Client: The target is a LytR/AlgR family response regulator transcription factor from Pseudomonas: MRQTFQGIPVEQITHFVAEDKYVIAYYADGFLLLRDTIRELETEFSDEFIRTHRKALVRRSLISMFKRRPDDTQAGEVLLLGTENWIPVSRSHSAQIKSAMGA

The starting binder is a 123-residue nanobody: QVQLVESGGGLVQAGGSLRLSCAASGSFSSRNIMGWYRQAPGKERELVAAIASSGSTDYADSVKGRFTISRDNAKNTVYLQMNSLKPEDTAVYYCNFKELPPYYADFDSPDYWGKGTPVTVSS

Backbone model:
Amino acid sequence: MRQTFQGIPVEQITHFVAEDKYVIAYYADGFLLLRDTIRELETEFSDEFIRTHRKALVRRSLISMFKRRPDDTQAGEVLLLGTENWIPVSRSHSAQIKSAMGA
Amino acid sequence: QVQLVESGGGLVQAGGSLRLSCAASGSFSSRNIMGWYRQAPGKERELVAAIASSGSTDYADSVKGRFTISRDNAKNTVYLQMNSLKPEDTAVYYCNFKELPPYYADFDSPDYWGKGTPVTVSS
């Protein structure tokens, strides 16, 4: 299990978001471009991060609020504590996220 | 809204070098990604290199070790140093600017594209 990404400790990463050709890893003071896939990162860091969407993986300990999408009550967004970011939660991942917040 | 002005393309012999530049102007977030894509005739547009405003980089495997992307944040300008050029590098090179907003409703980040600058590598 990797301890850093390009010199940034893994514990500083708040979430990963897939873009067309790369994955963006976010931390408080910046972001990194990675060649990893969301699936690869999910597998490697399953204890620390949880999948919210086919394009998004978030740090479990930072999930604070769930907001339902107006056009699909099974889908929504989660607020990551300390980031001001709302990350989409897909319909297929909503039950997993709600369970993680309740536990 | 972002406007991109590219320069530096042209004709070069195999083994030679070129340096592309792209200046971004307008109103945009400090968190952004600039990069270069290329498209050869009959082929899909492909990523060549990208650089985040934080300095993090990504390269296509086909150019790694030969091309270097850099940026000057004070000038909002990205550069692509292309060394050891090969005929297969022949393409139109497009500057790309991706703004990273703080909100991701559908993972749609706005993209801006330059008009493209042709690069021809002769054997």

Where do they meet?

Consultant: Mostly on the target's strands. Numbering each chain sequentially, the binder's CDR1 and CDR2 loops cover target Y22, I24, F31 and L33, while CDR3 reaches V17, Y26, W86 and P88. Target E19 and R35 form salt bridges with the binder. All structures and binding effects here, however plausible, are computed rather than measured.

Client: The first candidate is P102V/F107L. In CDR3, P102 grazes target N85, and F107 rests against target V17, H53, K55, A56 and P88. The pair would impair recognition. True?

Consultant: Not true; predicted recognition stays steady, and the starting design remains the baseline. V102 has no lasting contact, L107 keeps target H53, K55 and P88, and binder K98 loses its salt bridge to target E19. A ring at 107 seems dispensable.

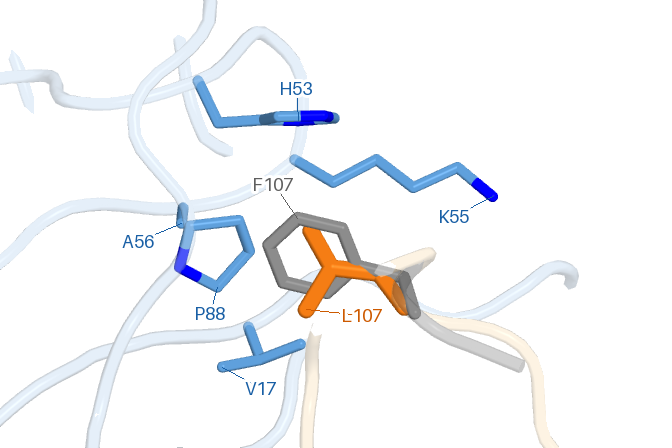
F107L beside target V17, H53, K55, A56 and P88, with the old side chain gray, the new one orange and target residues blue. Each close-up shows one of several predicted models, with close polar atoms joined by dashes; the description keeps to bonds found in a majority of the models.

Client: Binder S54 hydrogen-bonds to the backbone of target F31, K98 pairs with target E19, and Y104 packs against and hydrogen-bonds to target Y26. Is S54N/K98R/Y104P bad news for binding?

Consultant: Yes, very bad news in the prediction, and no reliable pose emerges. Proline may distort CDR3, but any of the substitutions could be responsible.

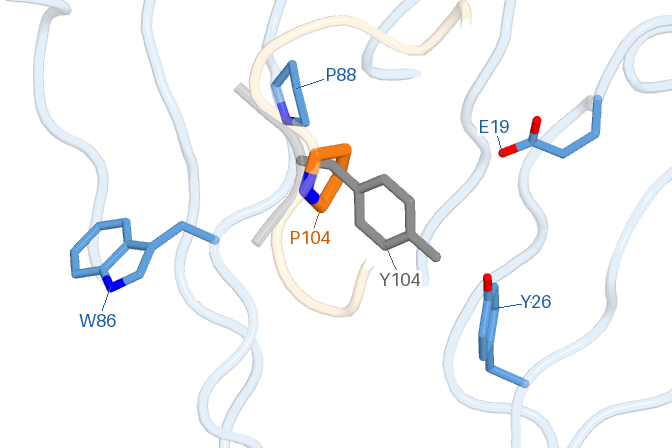
Y104P with target E19, Y26, W86 and P88.

Client: In CDR2, S56 touches target L32 and hydrogen-bonds to target Q6 and the L33 backbone. Y104 leans on target Y26. Is the binder improved by S56Y/Y104M?

Consultant: It appears not; modelled binding worsens sharply, with no convincing placement on the target. Tyrosine may be too bulky for the serine's niche, though this pair alone cannot establish that.

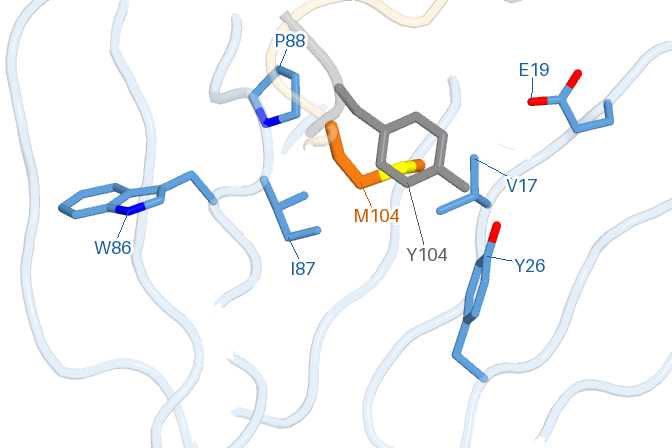
Y104M among target V17, E19, Y26, W86, I87 and P88.

Client: I33 in CDR1 contacts target Y22, I24, F31 and L33, while A105 in CDR3 brushes target E77 and P88. Label I33V/A105R as gain, loss or neutral.

Consultant: A predicted gain, and it becomes the baseline. V33 keeps the patch except for target I24, and R105 only skims target R69, E77 and P88. These contacts don't explain the gain or say which substitution supplies it.

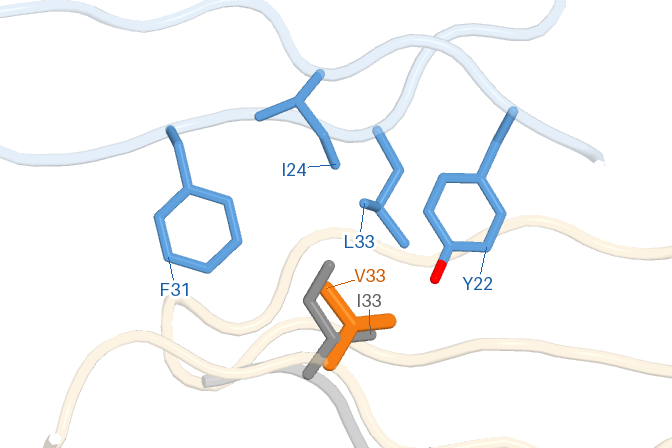
I33V against target Y22, I24, F31 and L33.

Client: Binder A50 sits against target Y22, and D106 forms a salt bridge with target R69. Weaker or stronger with A50P/D106Y?

Consultant: Neither, as computed, so the baseline stays. P50 adds target L33, and Y106 lies against target R69 and hydrogen-bonds to D71. Binder Y103 leaves target W86. The new contacts may simply offset the lost ones.

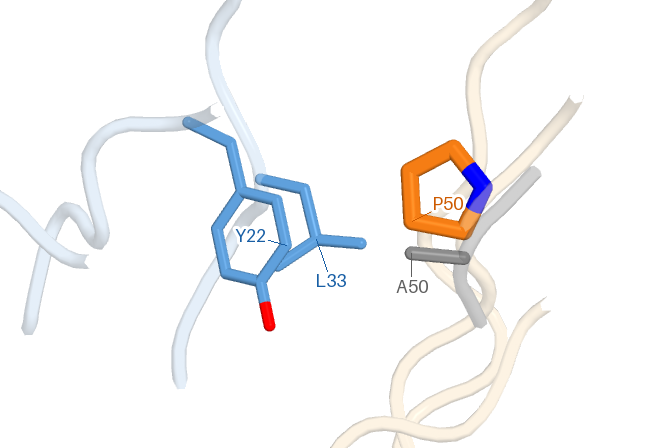
A50P next to target Y22 and L33.

Client: Binder S54 bonds to the target's F31 backbone, Y103 touches target W86, and F107 covers the patch around target H53. S54T/Y103S/F107L would impair recognition. True?

Consultant: Not true; recognition is predicted to improve, and all three carry forward. T54 keeps the hydrogen bond and adds packing against target F31, plausibly through its extra methyl group. S103 bonds to the target's W86 backbone, L107 holds the patch apart from target A56, and binder D108 gains a salt bridge to target K55. The credit cannot be divided among them.

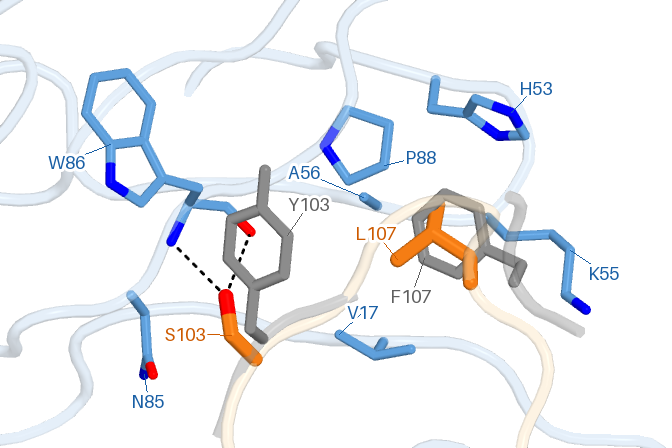
F107L and Y103S with target V17, H53, K55, A56, N85, W86 and P88.

Client: L100 in CDR3 nestles against target I24 and F31. Is L100F bad news for binding?

Consultant: Yes, binding is expected to weaken. F100 keeps those partners and also meets target E19. I infer that a large, rigid ring fits less well here, perhaps crowding that carboxylate.

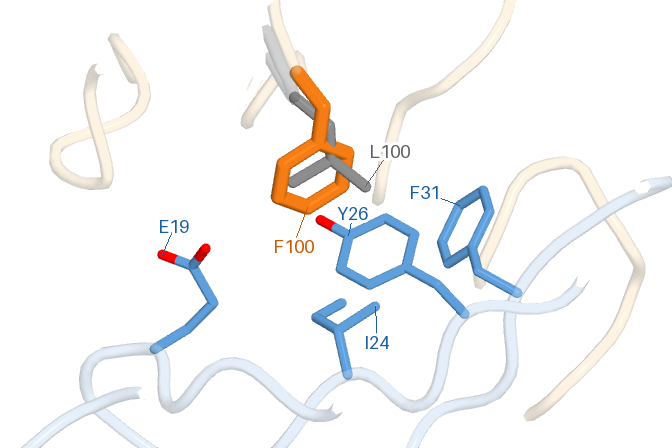
L100F near target E19, I24, Y26 and F31.

Client: Binder L100 touches target I24 and F31, Y104 touches target V17 and Y26, and L107 touches target V17, H53, K55 and P88. Does L100I/Y104L/L107Y improve the binder?

Consultant: It appears not; predicted binding is far worse. I100 meets target Y26 and F31, L104 moves to target I87, and Y107 merely grazes target E19. Binder K98 also loses packing against target E19 and Y22. The combination seems to unseat CDR3.

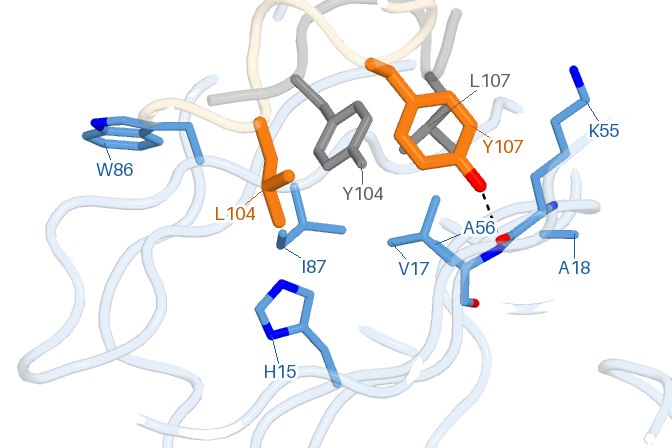
Y104L and L107Y with target H15, V17, K55, A56, W86 and I87.

Client: In CDR2, A50 contacts target Y22, and A52 contacts target F31 and L33. Is A50L/A52M a gain, a loss or neutral?

Consultant: A large computed loss. L50 reaches target Y22 and L33, and M52 keeps the alanine's partners. However, binder V33 loses target Y22 and L33, and T54 loses its hydrogen bond to the target backbone. The larger side chains probably prop the surfaces apart.

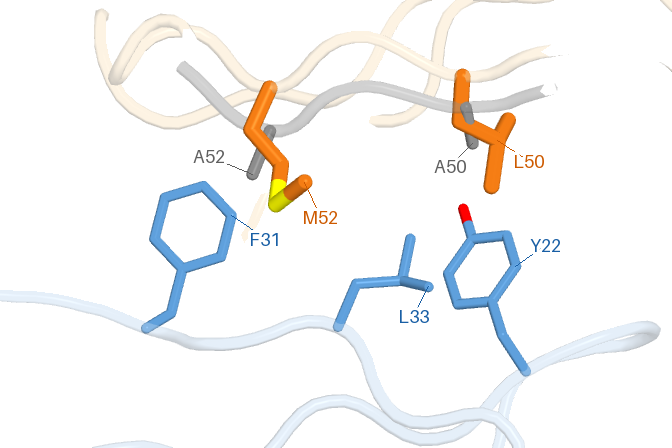
A52M and A50L facing target Y22, F31 and L33.

Client: Binder T54 bonds to and lies against target F31. In this baseline, R105 forms a salt bridge with target E77, close to the like charge of target R69. Weaker or stronger with T54S/R105A?

Consultant: Weaker, by prediction. S54 retains the hydrogen bond without the packing, and A105 only brushes target E77, W86 and P88. Both substitutions restore starting residues, which suggests that the methyl group, the arginine or both are useful.

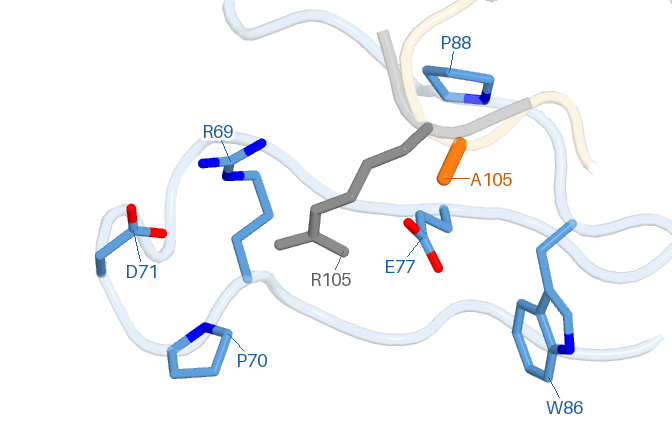
R105A near target R69, E77, W86 and P88.

Client: Binder V33 rests on target Y22, F31 and L33, and Y104 on target V17 and Y26. V33L/Y104L would impair recognition. True?

Consultant: True, predicted recognition is severely impaired, and there is no trustworthy pose to inspect. Leucine branches farther from the backbone than valine and might fit poorly at 33, but its effect is entangled with that of Y104L.

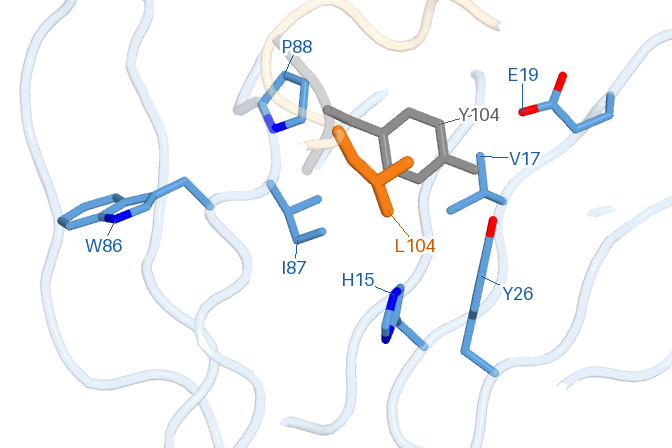
Y104L among target H15, V17, Y26, W86 and I87.

Client: Binder V33 and A52 share target F31 and L33, with V33 also on target Y22. Is V33L/A52Y bad news?

Consultant: Yes, modelled binding falls steeply, and the binder's placement becomes uncertain. Enlarging two residues that face the same patch probably overfills it.

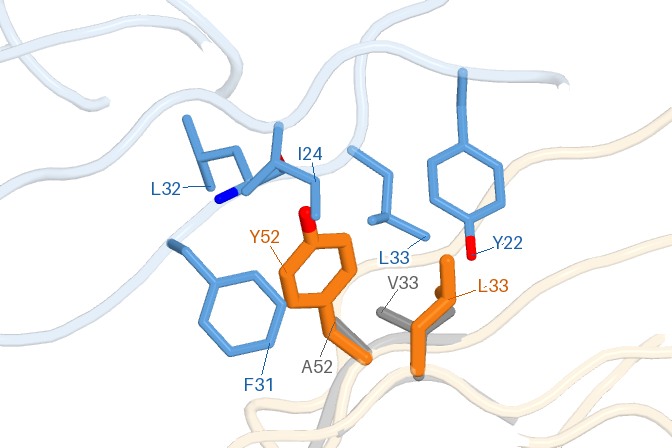
A52Y and V33L laid onto the baseline's pose, with target Y22, I24, F31, L32 and L33.

Client: Binder R31 touches target Y26, while Y104 hydrogen-bonds to that tyrosine and packs against it and target V17. Is the binder improved by R31K/Y104F?

Consultant: It appears not; predicted binding hardly changes, and the baseline stands. K31 shifts to target F31, and F104 contacts target H15, V17, Y26, N85 and I87. Binder D58 loses its packing against target R35. Broader packing at 104 may compensate for the missing hydroxyl.

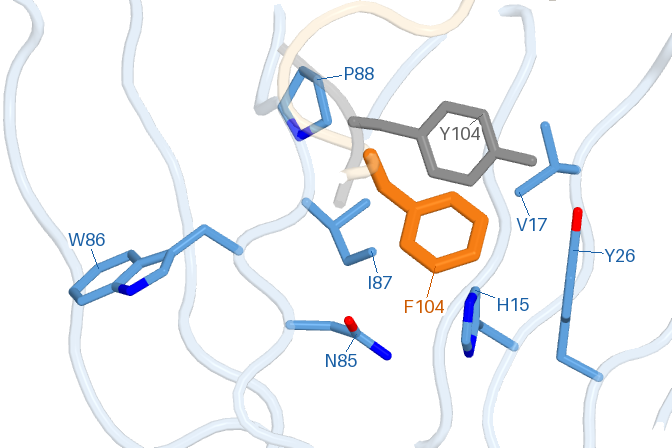
Y104F with target H15, V17, Y26, N85 and I87.

Client: Binder R31 meets target Y26, V33 meets target Y22, F31 and L33, and D58 pairs with target R35. Label R31L/V33M/D58E as gain, loss or neutral.

Consultant: A heavy predicted loss. E58 keeps the salt bridge and adds target L33 and a bond to the R35 backbone. L31 touches target F31, which M33 gives up. Farther away, binder Y37 loses target K21, and K98 loses its packing and salt bridge with target E19. Local gains may come at the price of shifting the whole binder.

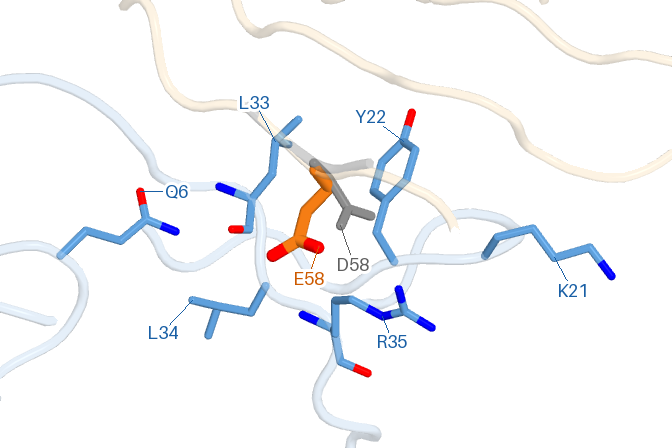
D58E near target K21, Y22, L33 and R35.

Client: Binder V33 occupies that same patch, S53 skims target F31, and L107 lies on target V17, H53, K55 and P88. Weaker or stronger with V33R/S53G/L107F?

Consultant: Much weaker, as modelled, with no dependable pose. Earlier baselines accommodate F107, so suspicion falls on burying a long, charged arginine at 33, or on glycine loosening CDR2.

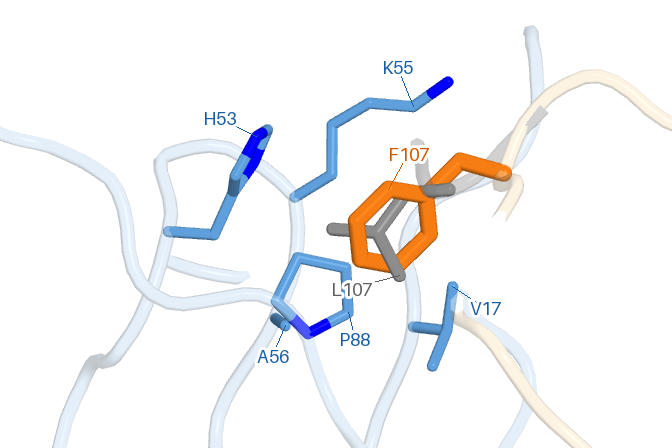
L107F beside target V17, H53, K55, A56 and P88.

Client: L100E replaces the leucine lying against target I24 and F31. It would impair recognition. True?

Consultant: True, recognition is expected to suffer. E100 finds no stable partner, although binder Y104 picks up target N85. A carboxylate is costly to remove from water, and this hydrophobic patch probably offers little in return.

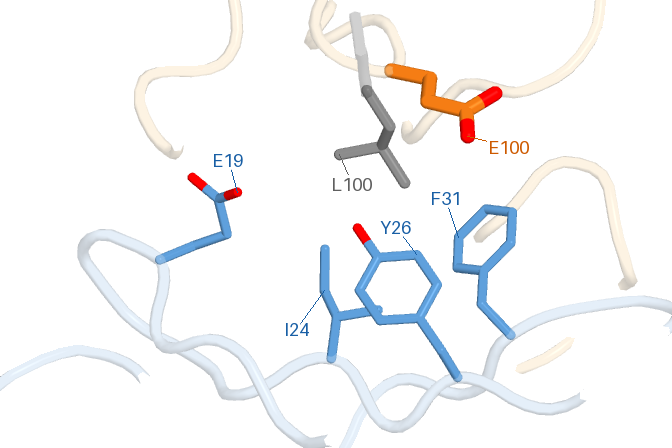
L100E with target E19, I24, Y26 and F31.

Client: Binder Y104 contacts target V17 and Y26, hydrogen-bonding to the latter. Is Y104M alone bad news?

Consultant: No, neither good nor bad in the prediction, so it isn't kept. M104 lies against target Y26, N85 and I87. Binder L100 gains target Y26, and R105 makes a backbone-to-backbone hydrogen bond with target W86. This tolerance points toward S56Y as the trouble in S56Y/Y104M, although the baselines differ.

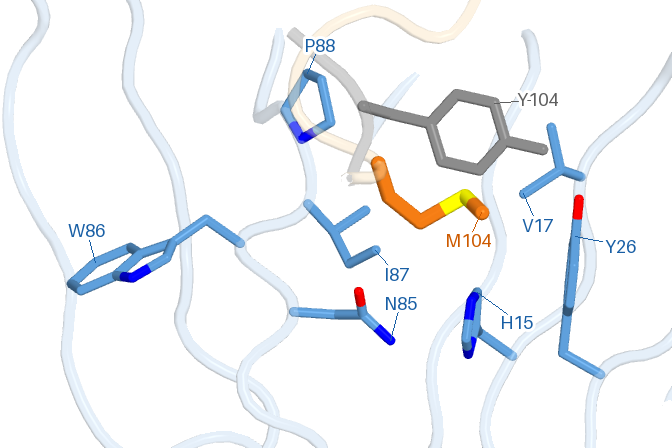
Y104M beside target V17, Y26, N85, W86 and I87.

Client: Y104R replaces the same tyrosine on target V17 and Y26. Is the binder improved?

Consultant: It appears so; predicted binding improves, and this becomes the baseline. R104 preserves that packing and the hydrogen bond to target Y26, adds a salt bridge to target E19, and bonds through its backbone to target N85. Binder R105 gains the backbone bond with target W86. Because that bond also appears with the neutral Y104M, the likelier advantage is arginine's own reach: a long stem for packing and a positive tip for the acid.

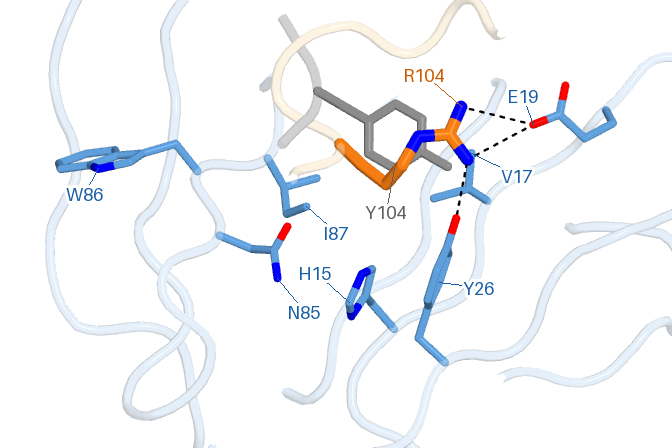
Y104R with target V17, E19, Y26, N85 and W86.

Client: Binder N32 grazes target F31, L100 contacts target I24 and F31, and S103 now hydrogen-bonds to target N85. Is N32K/L100I/S103R a gain, a loss or neutral?

Consultant: A large predicted loss. K32 still only grazes target F31, I100 adds target Y26, and R103 trades the hydrogen bond for a salt bridge with target E84. The contacts don't account for so large a drop.

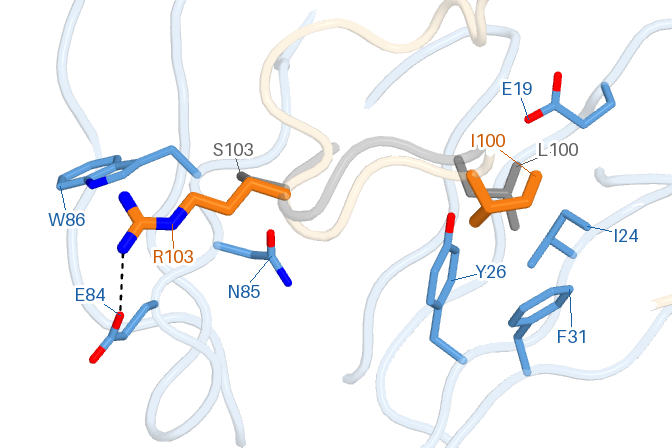
L100I and S103R with target I24, Y26, F31, E84 and N85.

Client: Which design is best overall?

Consultant: The one carrying I33V/S54T/Y103S/Y104R/A105R/F107L. It is predicted to bind far better than the start, with a confidently modelled interface. Its sequence is: QVQLVESGGGLVQAGGSLRLSCAASGSFSSRNVMGWYRQAPGKERELVAAIASTGSTDYADSVKGRFTISRDNAKNTVYLQMNSLKPEDTAVYYCNFKELPPSRRDLDSPDYWGKGTPVTVSS

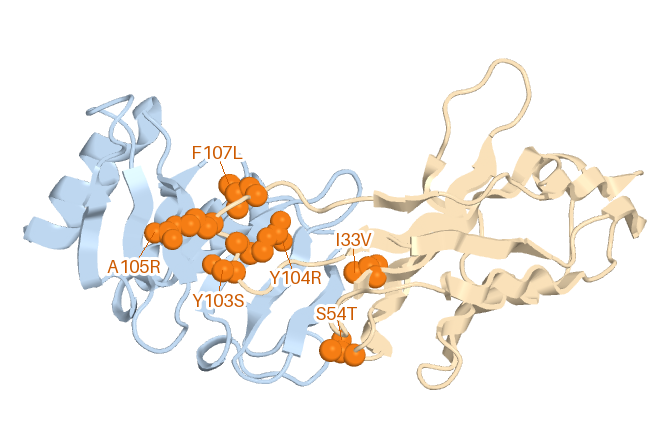
The final complex, with the target pale blue, the binder pale orange and side chains that differ from the start as orange spheres.

Client: What does this target want from a binder?

Consultant: Against target Y22, F31 and L33, the predictions favor compact binder residues: V33, A50 and A52, with T54 and S56 hydrogen-bonding to the target backbone. In CDR3 they favor leucine at 100 against target I24 and F31, over either phenylalanine or glutamate. Leucine also suffices at 107, on the patch around target H53 and P88.

Around that hydrophobic core, they favor complementary charges. The clearest case is binder R104, which lies along target V17 and Y26 and reaches E19; methionine there only matches tyrosine. The best design also pairs binder K98 with target E19, R105 with target E77, D108 with target K55, and D58 and D61 with target R35, while the small, polar S103 bonds to target N85. None of those is assessed alone.

The predictions argue against a ring or an acid at binder 100, and against long or bulky side chains at 33, 50, 52 and 56, although that second warning rests on combined substitutions. They favor new contacts that leave the rest of the interface in place.